The binder covered a patch of uroporphyrin-III C-methyltransferase where an exposed loop lay between a strand and several helices, mixing nonpolar side chains with acidic and basic ones.

The target sequence was: MPNIELKRIYEEPQKTDGFRILVDKLWPRGIKKEDAAIDLWLKEIAPSDALRKWFDHDAQKWADFQKRYANELEEKNDLLDKIKEKAKEQKVTLLFASKETEHNNAVALLNILHHRTQ

The starting nanobody was: QWQLVESGGGLVQAGGSLRLSCTASGFTFRSYWIGWYRQTAGNEREWVAWISVRGNTLYADSVKGRFTISRDNAKNTVYLQMNSLKPEDTAVYYCAASDPSTGTLLDPDYWGQGTPVTVSS

Here is the predicted structure of the unmutated complex.
Amino acid sequence: MPNIELKRIYEEPQKTDGFRILVDKLWPRGIKKEDAAIDLWLKEIAPSDALRKWFDHDAQKWADFQKRYANELEEKNDLLDKIKEKAKEQKVTLLFASKETEHNNAVALLNILHHRTQ
Amino acid sequence: QWQLVESGGGLVQAGGSLRLSCTASGFTFRSYWIGWYRQTAGNEREWVAWISVRGNTLYADSVKGRFTISRDNAKNTVYLQMNSLKPEDTAVYYCAASDPSTGTLLDPDYWGQGTPVTVSS
Repeated sequence: MPNIELKRIYEEPQKTDGFRILVDKLWPRGIKKEDAAIDLWLKEIAPSDALRKWFDHDAQKWADFQKRYANELEEKNDLLDKIKEKAKEQKVTLLFASKETEHNNAVALLNILHHRTQ
Repeated sequence: QWQLVESGGGLVQAGGSLRLSCTASGFTFRSYWIGWYRQTAGNEREWVAWISVRGNTLYADSVKGRFTISRDNAKNTVYLQMNSLKPEDTAVYYCAASDPSTGTLLDPDYWGQGTPVTVSS
């Protein structure tokens, strides 16, 4: 897999983050646009509102959430490809706002990207 | 008043080069993501190139390696250098600007009027 990492948007930006992509549907609370240090807001890749609300960070739903999210992404291969192709040239950091660092949409997205890299 | 003006389009033979310019008035490009898009007859506008407020770039696969987006903050202008042009690159080219907190790659906030480019075989 090309060099793709995860980071909370509230952590201090570093030059070593490379190309910084926000993958949440909503703009992060408390972050001014001039302070965000993001290169691309790819909100169209985020889970649907219905899926996000159904999941509600319930760890028991994590496996099913990932399957449902992967299904939503089947029609968004062009967006996944943009991330993968950029990662071949430069480190990519996927940014997310959630305090839940293990079971969130960015982790699921990274797992889906790894699965499709065969 | 916000305005984006493209220039530099025209007729060129396949294999040739053009440089498009996009100049903003009424706002400072420095604070915006800037993209180039193109539209062929009967089709939707498609994204071509992108430069972030941080100066990082992204390109559509169809133009990667042939097109280069750059910016000149002193002139409030963004350029698209188009090399190794193909007949398939024939389109009206649009400059667009996106505020990082509202606009996206697929749905920019502000558009220019467009500049036609024709690549003959």

All structures and binding effects were computed rather than measured. Numbering ran sequentially along each chain, without an antibody scheme.

Each of the nanobody's binding loops reached the target. CDR1 lay against target Ile38 through Trp41, CDR2 gathered around target Asp39 and extended to Lys86, and CDR3 met target Trp27, Lys33, Lys43, Glu44 and Lys82. Each mutant was made from, and compared with, the best design so far, called the parent sequence.

In the calculation, Trp33 to Asp with Asn56 to Leu appeared to compromise binding severely. Binder Trp33 had rested on the target loop and hydrogen-bonded to its Ile38 backbone, while binder Asn56 had bonded to target Asp39. The mutant could not be placed reliably. Leucine cannot keep that side-chain bond, and the new acid may have repelled Asp39, but the two effects were not separated.

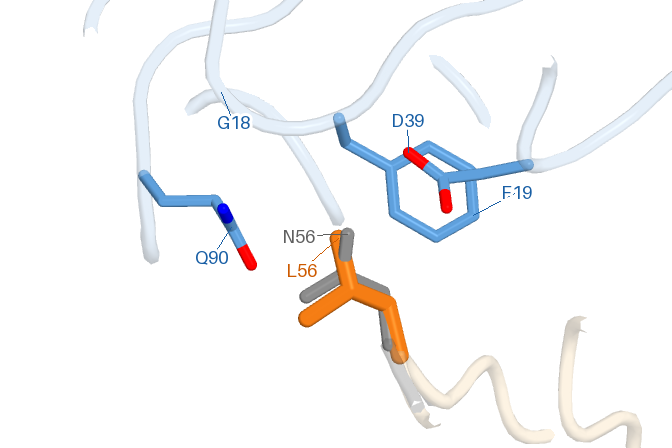
Binder Asn56 (gray) to Leu (orange), with target Phe19, Asp39 and Gln90 (blue). Each close-up shows one of several predicted models, with close polar atoms joined by dashes; the text goes by what most predictions agree on, which may be fewer bonds.

Arg54 to Glu with Thr104 to Ala: predicted binding deteriorated sharply versus the parent sequence. Binder Arg54 had formed a salt bridge with target Asp39, and binder Thr104 a hydrogen bond with target Glu44. No dependable arrangement emerged, so either the reversed charge or the missing hydroxyl could have been responsible.

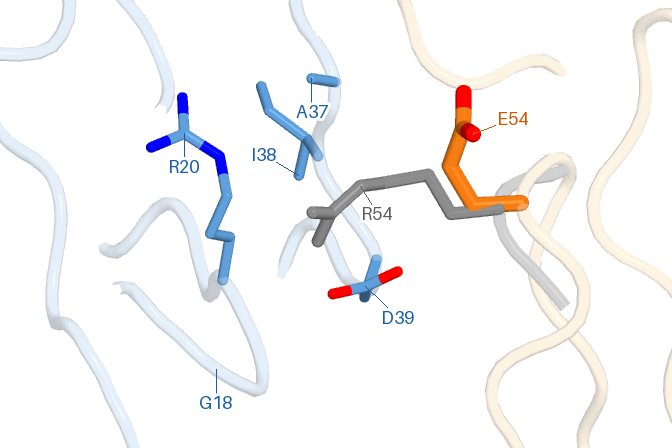
Binder Arg54 to Glu, beside target Gly18, Arg20 and Asp39.

On this prediction, Leu105 to Ile made binding little different. The binder's leucine had leaned on target Lys82, whereas isoleucine met target Leu40. One nonpolar contact seemingly paid for the other, and leucine was retained.

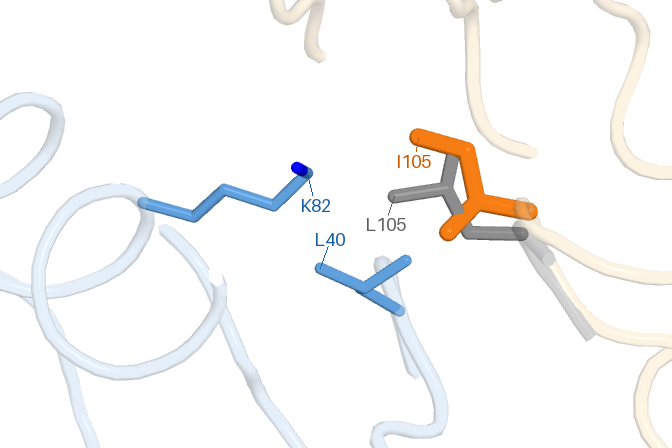
Binder Leu105 to Ile, with target Leu40 and Lys82.

With Thr57 to Gly and Ser101 to Leu in place, modelled binding fell steeply. The backbone of binder Thr57 had hydrogen-bonded to target Lys86, and binder Ser101 had sat against target Trp27 and Lys33. The new geometry was uncertain. Glycine keeps a backbone's bonding groups but may have loosened CDR2, while leucine may have been too bulky.

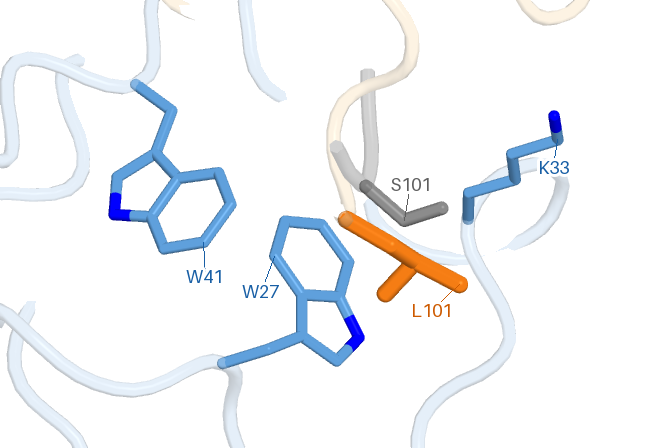
Binder Ser101 to Leu, near target Trp27, Lys33 and Trp41.

Against the target, the mutant carrying Asn56 to Tyr and Leu106 to Val was predicted to perform far worse than the parent sequence. Binder Asn56 had touched target Phe19 and bonded to Asp39, while binder Leu106 had only grazed target Glu44 and Leu79. A large ring plausibly fitted poorly in place of the small amide, although no trustworthy complex showed this and valine may have contributed.

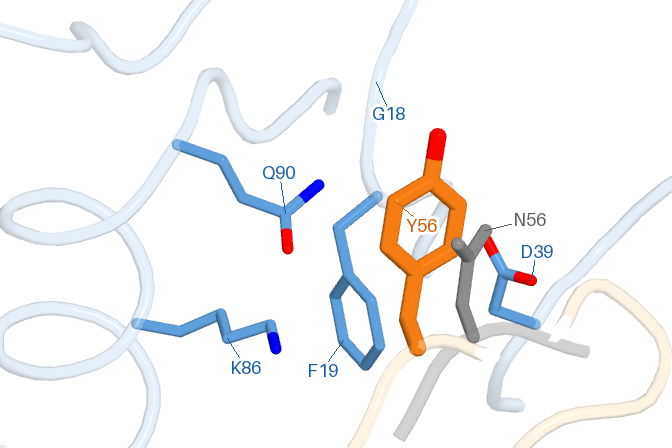
Binder Asn56 to Tyr, with target Phe19, Asp39 and Lys86.

As computed, Ser52 to Asn appeared to weaken binding greatly. The binder's serine had hydrogen-bonded to target Asp39, and this mutation alone left the nanobody without a clear position. Asparagine can also donate hydrogen bonds, so the loss suggested that the size and reach of the donor mattered.

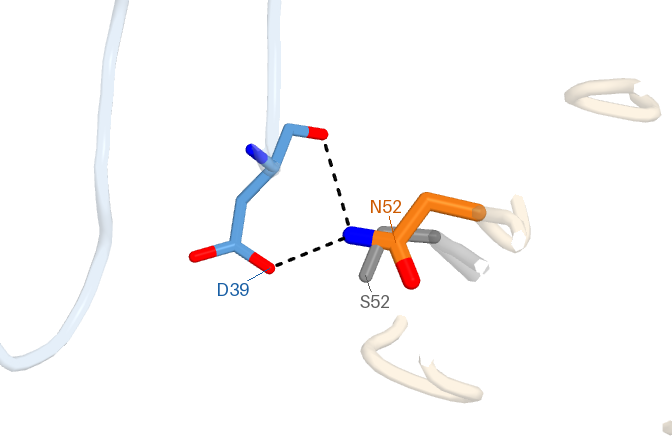
Binder Ser52 to Asn, beside target Asp39.

Thr57 to Glu with Gly103 to Met: expected binding declined relative to the parent sequence. Binder Thr57 had held target Lys86 through its backbone, so an acidic side chain was no guarantee of a salt bridge. Binder Gly103 had just brushed target Trp41, and replacing it may have restricted the turn of CDR3. The mutant's contacts remained unresolved.

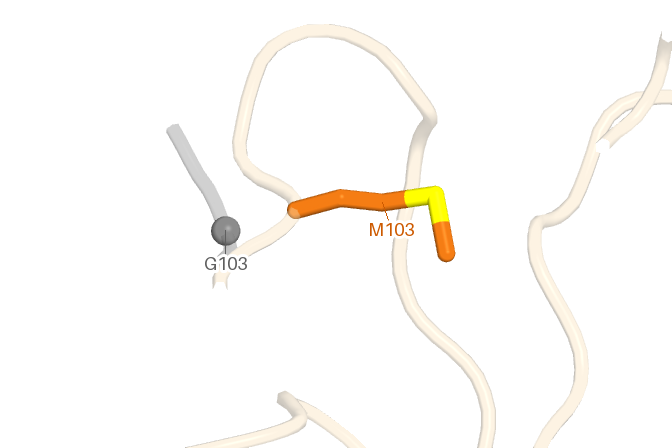
Binder Gly103 to Met, with no target residue close enough to draw.

By this estimate, Thr57 to Glu with Ser101 to Trp made binding weaker. Whether the earlier contacts with target Lys86, Trp27 and Lys33 survived was unclear. Tryptophan may have crowded the space that serine had occupied, but the glutamate, shared with the previous mutant, was an equally possible cause.

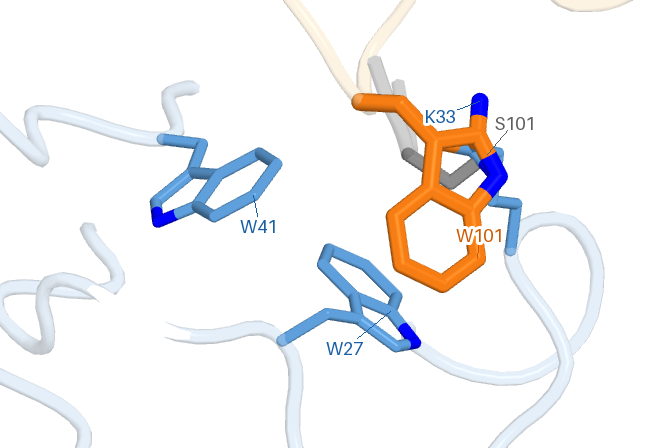
Binder Ser101 to Trp, near target Trp27, Lys33 and Trp41.

With Ile34 to Met and Asp107 to Asn in place, predicted binding rose. Neither original residue had touched the target consistently, nor did the methionine, while binder Asn107 lightly met target Glu44. Binder Thr104 also gained contact with target Trp41, and binder Leu105 with target Leu40. Removing a negative charge near Glu44 may have eased repulsion, or methionine may have adjusted the nanobody's internal packing. Both mutations entered the parent sequence.

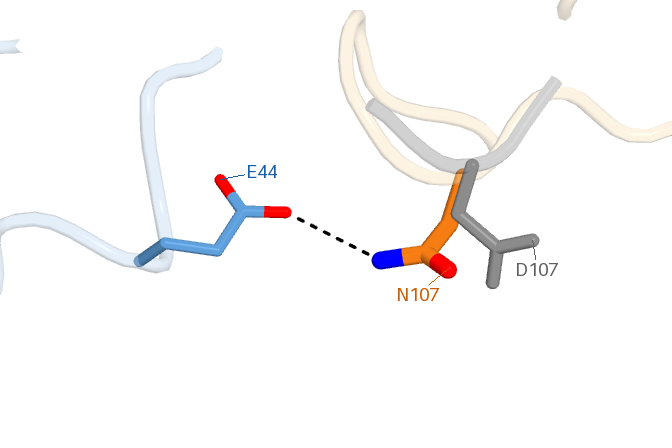
Binder Asp107 to Asn, beside target Glu44.

The mutant combining Trp50 to Phe and Ser52 to Glu performed far worse in the prediction than the parent sequence. Binder Trp50 had hydrogen-bonded to the backbone of target Asp39, and binder Ser52 had bonded to the same residue. No convincing fit was found. Phenylalanine lacks the ring NH, and glutamate would set acid beside acid, so both were plausible causes.

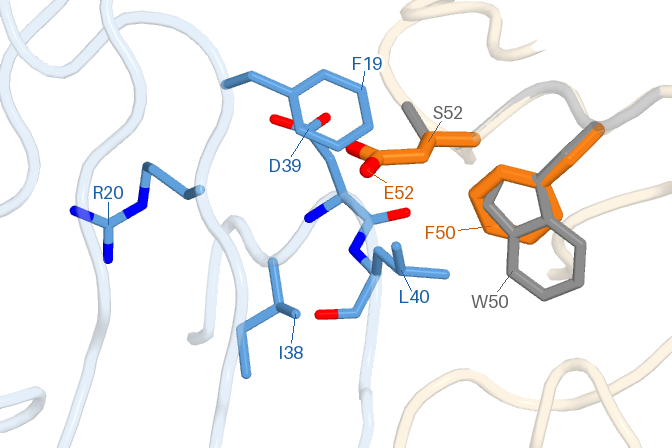
Binder Trp50 to Phe and Ser52 to Glu, laid onto the earlier design's pose, with target Arg20, Asp39 and Leu40.

In the modelling, Val53 to Ile with Leu106 to Tyr appeared to boost binding. Binder position 53 made no lasting contact in either form. Binder Leu106 had by then lain against target Glu44; tyrosine kept that contact, reached target Leu79 and hydrogen-bonded to target Asp78 and Lys82. A ring tipped with a hydroxyl seemed well suited to this partly charged surface, although its contribution was not isolated. Both mutations were carried forward.

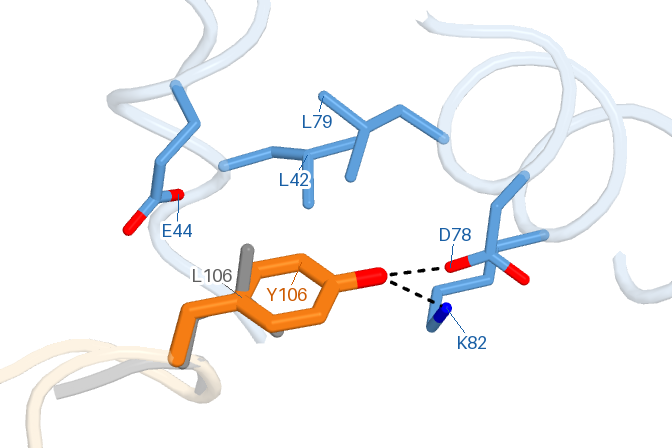
Binder Leu106 to Tyr, among target Glu44, Asp78, Leu79 and Lys82.

Trp33 to Gln: computed binding improved over the parent sequence. The binder's tryptophan had covered target Ile38 through Trp41 and bonded to the Ile38 backbone, whereas glutamine only skimmed Ile38, Asp39 and Leu40. Meanwhile, binder Pro100 settled against target Ile38, binder Arg54 regained a starting hydrogen bond to the target Gly18 backbone, and binder Asp61 no longer lay close to the like-charged target Glu85. Binder Thr104 and Leu105 lost contact with target Trp41 and Lys82, respectively. The smaller residue perhaps let its neighbours seat better, outweighing the lost packing. Gln33 joined the parent sequence.

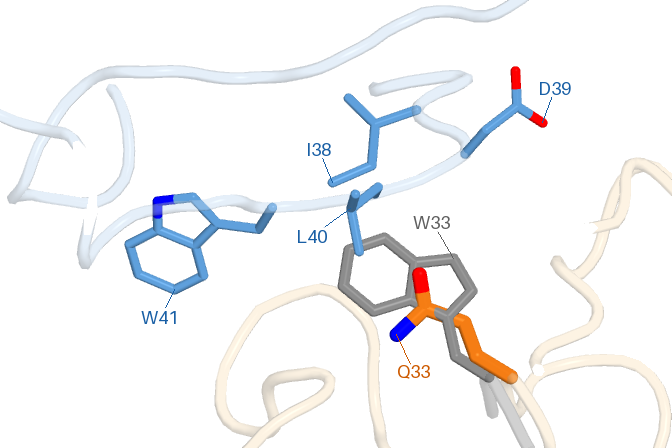
Binder Trp33 to Gln, with target Ile38, Asp39, Leu40 and Trp41.

On this prediction, Arg54 to Leu made binding weaker. The binder's arginine had formed a salt bridge with target Asp39 and bonded to the Gly18 backbone; leucine kept only the contact with target Ala37. Binder Asp61 also returned near target Glu85. Arginine's polar interactions seemed worth more than any repulsion from nearby target Arg20.

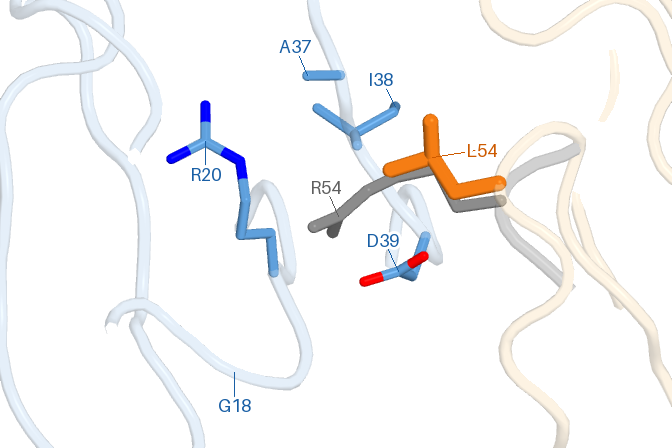
Binder Arg54 to Leu, near target Gly18, Ala37 and Asp39.

With Ser52 to Gly and Leu105 to Phe in place, expected binding dropped heavily. Glycine removed the binder hydroxyl that had served target Asp39, while phenylalanine enlarged the side chain that had met target Leu40. With the complex poorly defined, a lost bond and crowding both remained possible.

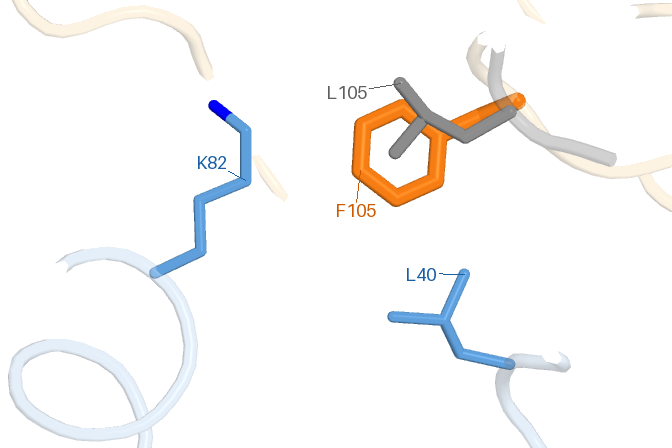
Binder Leu105 to Phe, with target Leu40 and Lys82.

Against the target, the Arg54 to Ile and Thr57 to Phe mutant was computed to fare much worse than the parent sequence. Its placement was unreliable, but isoleucine, like leucine, could not supply the salt bridge to target Asp39. The added ring may also have disturbed the binder's backbone bond to target Lys86.

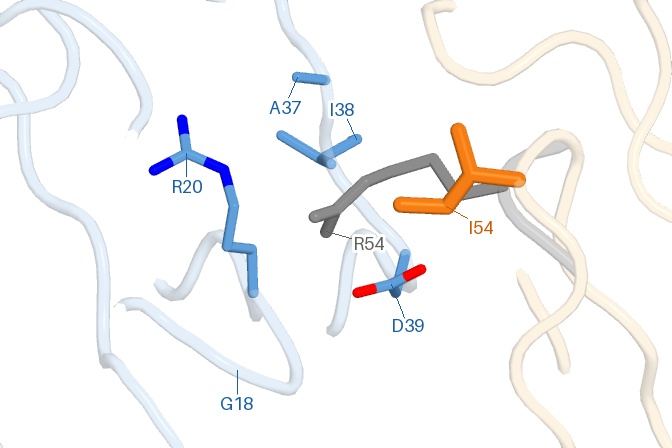
Binder Arg54 to Ile, beside target Arg20, Ala37 and Asp39.

In the calculation, Asp99 to Trp with Pro100 to Tyr appeared to impair binding severely. Binder Asp99 had paired with the opposite charge of target Lys33, and binder Pro100 had rested on target Ile38. The mutations removed both a charge and a backbone constraint while adding bulk, any of which might explain why no credible complex formed.

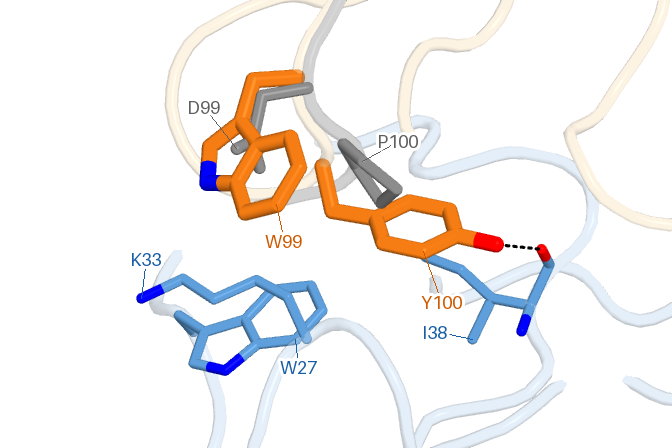
Binder Asp99 to Trp and Pro100 to Tyr, with target Trp27, Lys33 and Ile38.

Asn56 to His with Leu105 to Lys: predicted binding deteriorated greatly versus the parent sequence. The new contacts could not be established. Histidine may have missed the asparagine's bond to target Asp39, and lysine brought a charge to a position that had faced the nonpolar target Leu40.

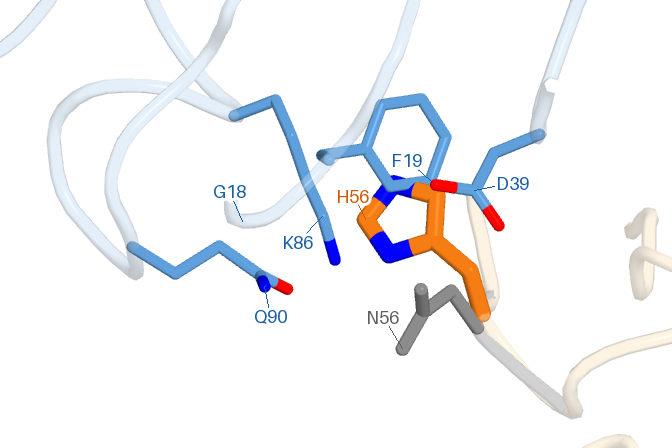
Binder Asn56 to His, laid onto the earlier design's pose, with target Phe19, Asp39 and Gln90.

As modelled, Asn56 to Phe with Leu58 to Ile made binding far weaker. Binder Phe56 touched target Phe19, Asp39 and Gln90 but lacked the hydrogen bond to Asp39. Binder Ile58 kept leucine's contact with target Lys86 and added Phe19 and Leu40. Binder Trp50 and Arg54, however, lost packing against target Leu40 and Asp39, respectively. The added nonpolar contact apparently could not compensate for the disruption around Asp39.

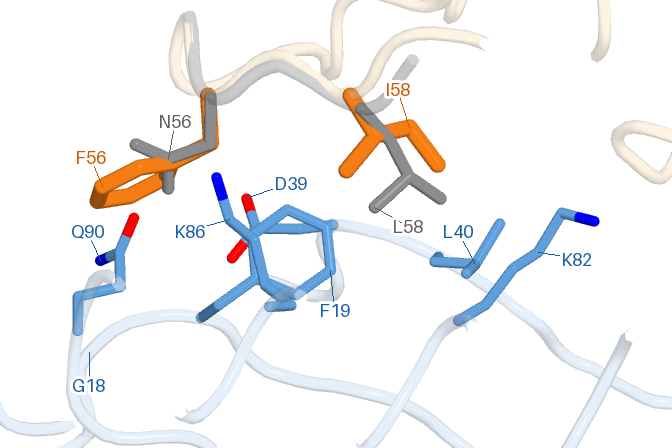
Binder Asn56 to Phe and Leu58 to Ile, among target Phe19, Asp39, Leu40 and Lys86.

With Leu58 to Ile and Thr104 to Ser in place, predicted binding fell. Binder Ile58 again touched target Phe19 as well as Lys86, and binder Ser104 preserved the contact with target Lys43 and the bond to Glu44. The backbone of binder Thr102 gained a bond to target Lys43, while binder Arg54 lost its bond to target Gly18. These exchanges did not clearly explain the decline.

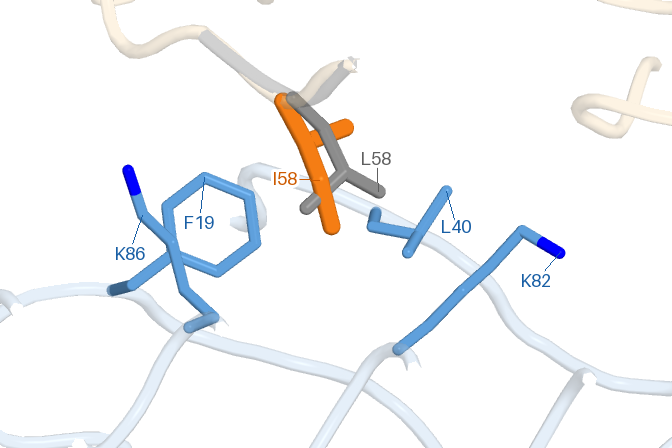
Binder Leu58 to Ile, with target Phe19, Leu40 and Lys86.

The best design overall carried Trp33 to Gln, Ile34 to Met, Val53 to Ile, Leu106 to Tyr and Asp107 to Asn. It was predicted to bind far better than the start, with a confidently modelled interface.

Its sequence was: QWQLVESGGGLVQAGGSLRLSCTASGFTFRSYQMGWYRQTAGNEREWVAWISIRGNTLYADSVKGRFTISRDNAKNTVYLQMNSLKPEDTAVYYCAASDPSTGTLYNPDYWGQGTPVTVSS

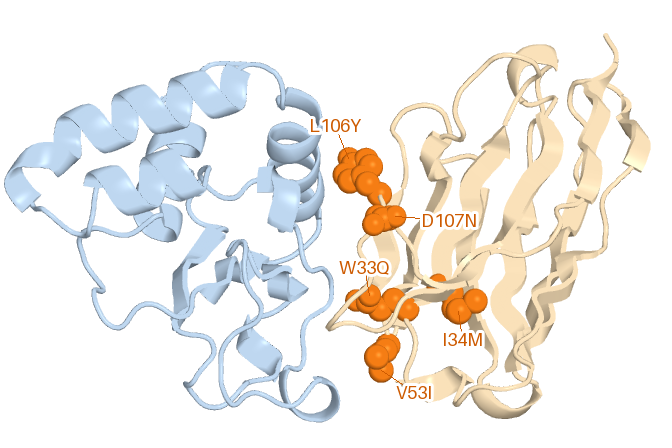
The whole final complex, with the target pale blue, the binder pale orange and side chains differing from the start as orange spheres.

The predictions favored a closely fitted polar network around target Asp39, supplied by the binder's Trp50 ring NH, small Ser52 hydroxyl, positive Arg54 and compact Asn56 amide. Around it, binder Asp99 and Lys64 paired with target Lys33 and Glu89, binder Thr104 bonded to target Glu44, and binder Thr57 and Leu58 held target Lys86. Binder Trp47 and Pro100 added packing against target Lys82 and Ile38.

They also favored glutamine over tryptophan at binder position 33 and accepted either leucine or isoleucine at 105. Tyrosine at 106, reaching target Leu79 and Lys82, and neutral asparagine at 107 were favored together with their companion mutations, Ile53 and Met34. Mutants that replaced binder Ser52, removed the positive charge at 54, put leucine or a ring at 56, or added bulk at 99 through 101 all fared worse, although most carried a second mutation. Overall, the predictions favored keeping the bonds to target Asp39 intact over simply adding contact.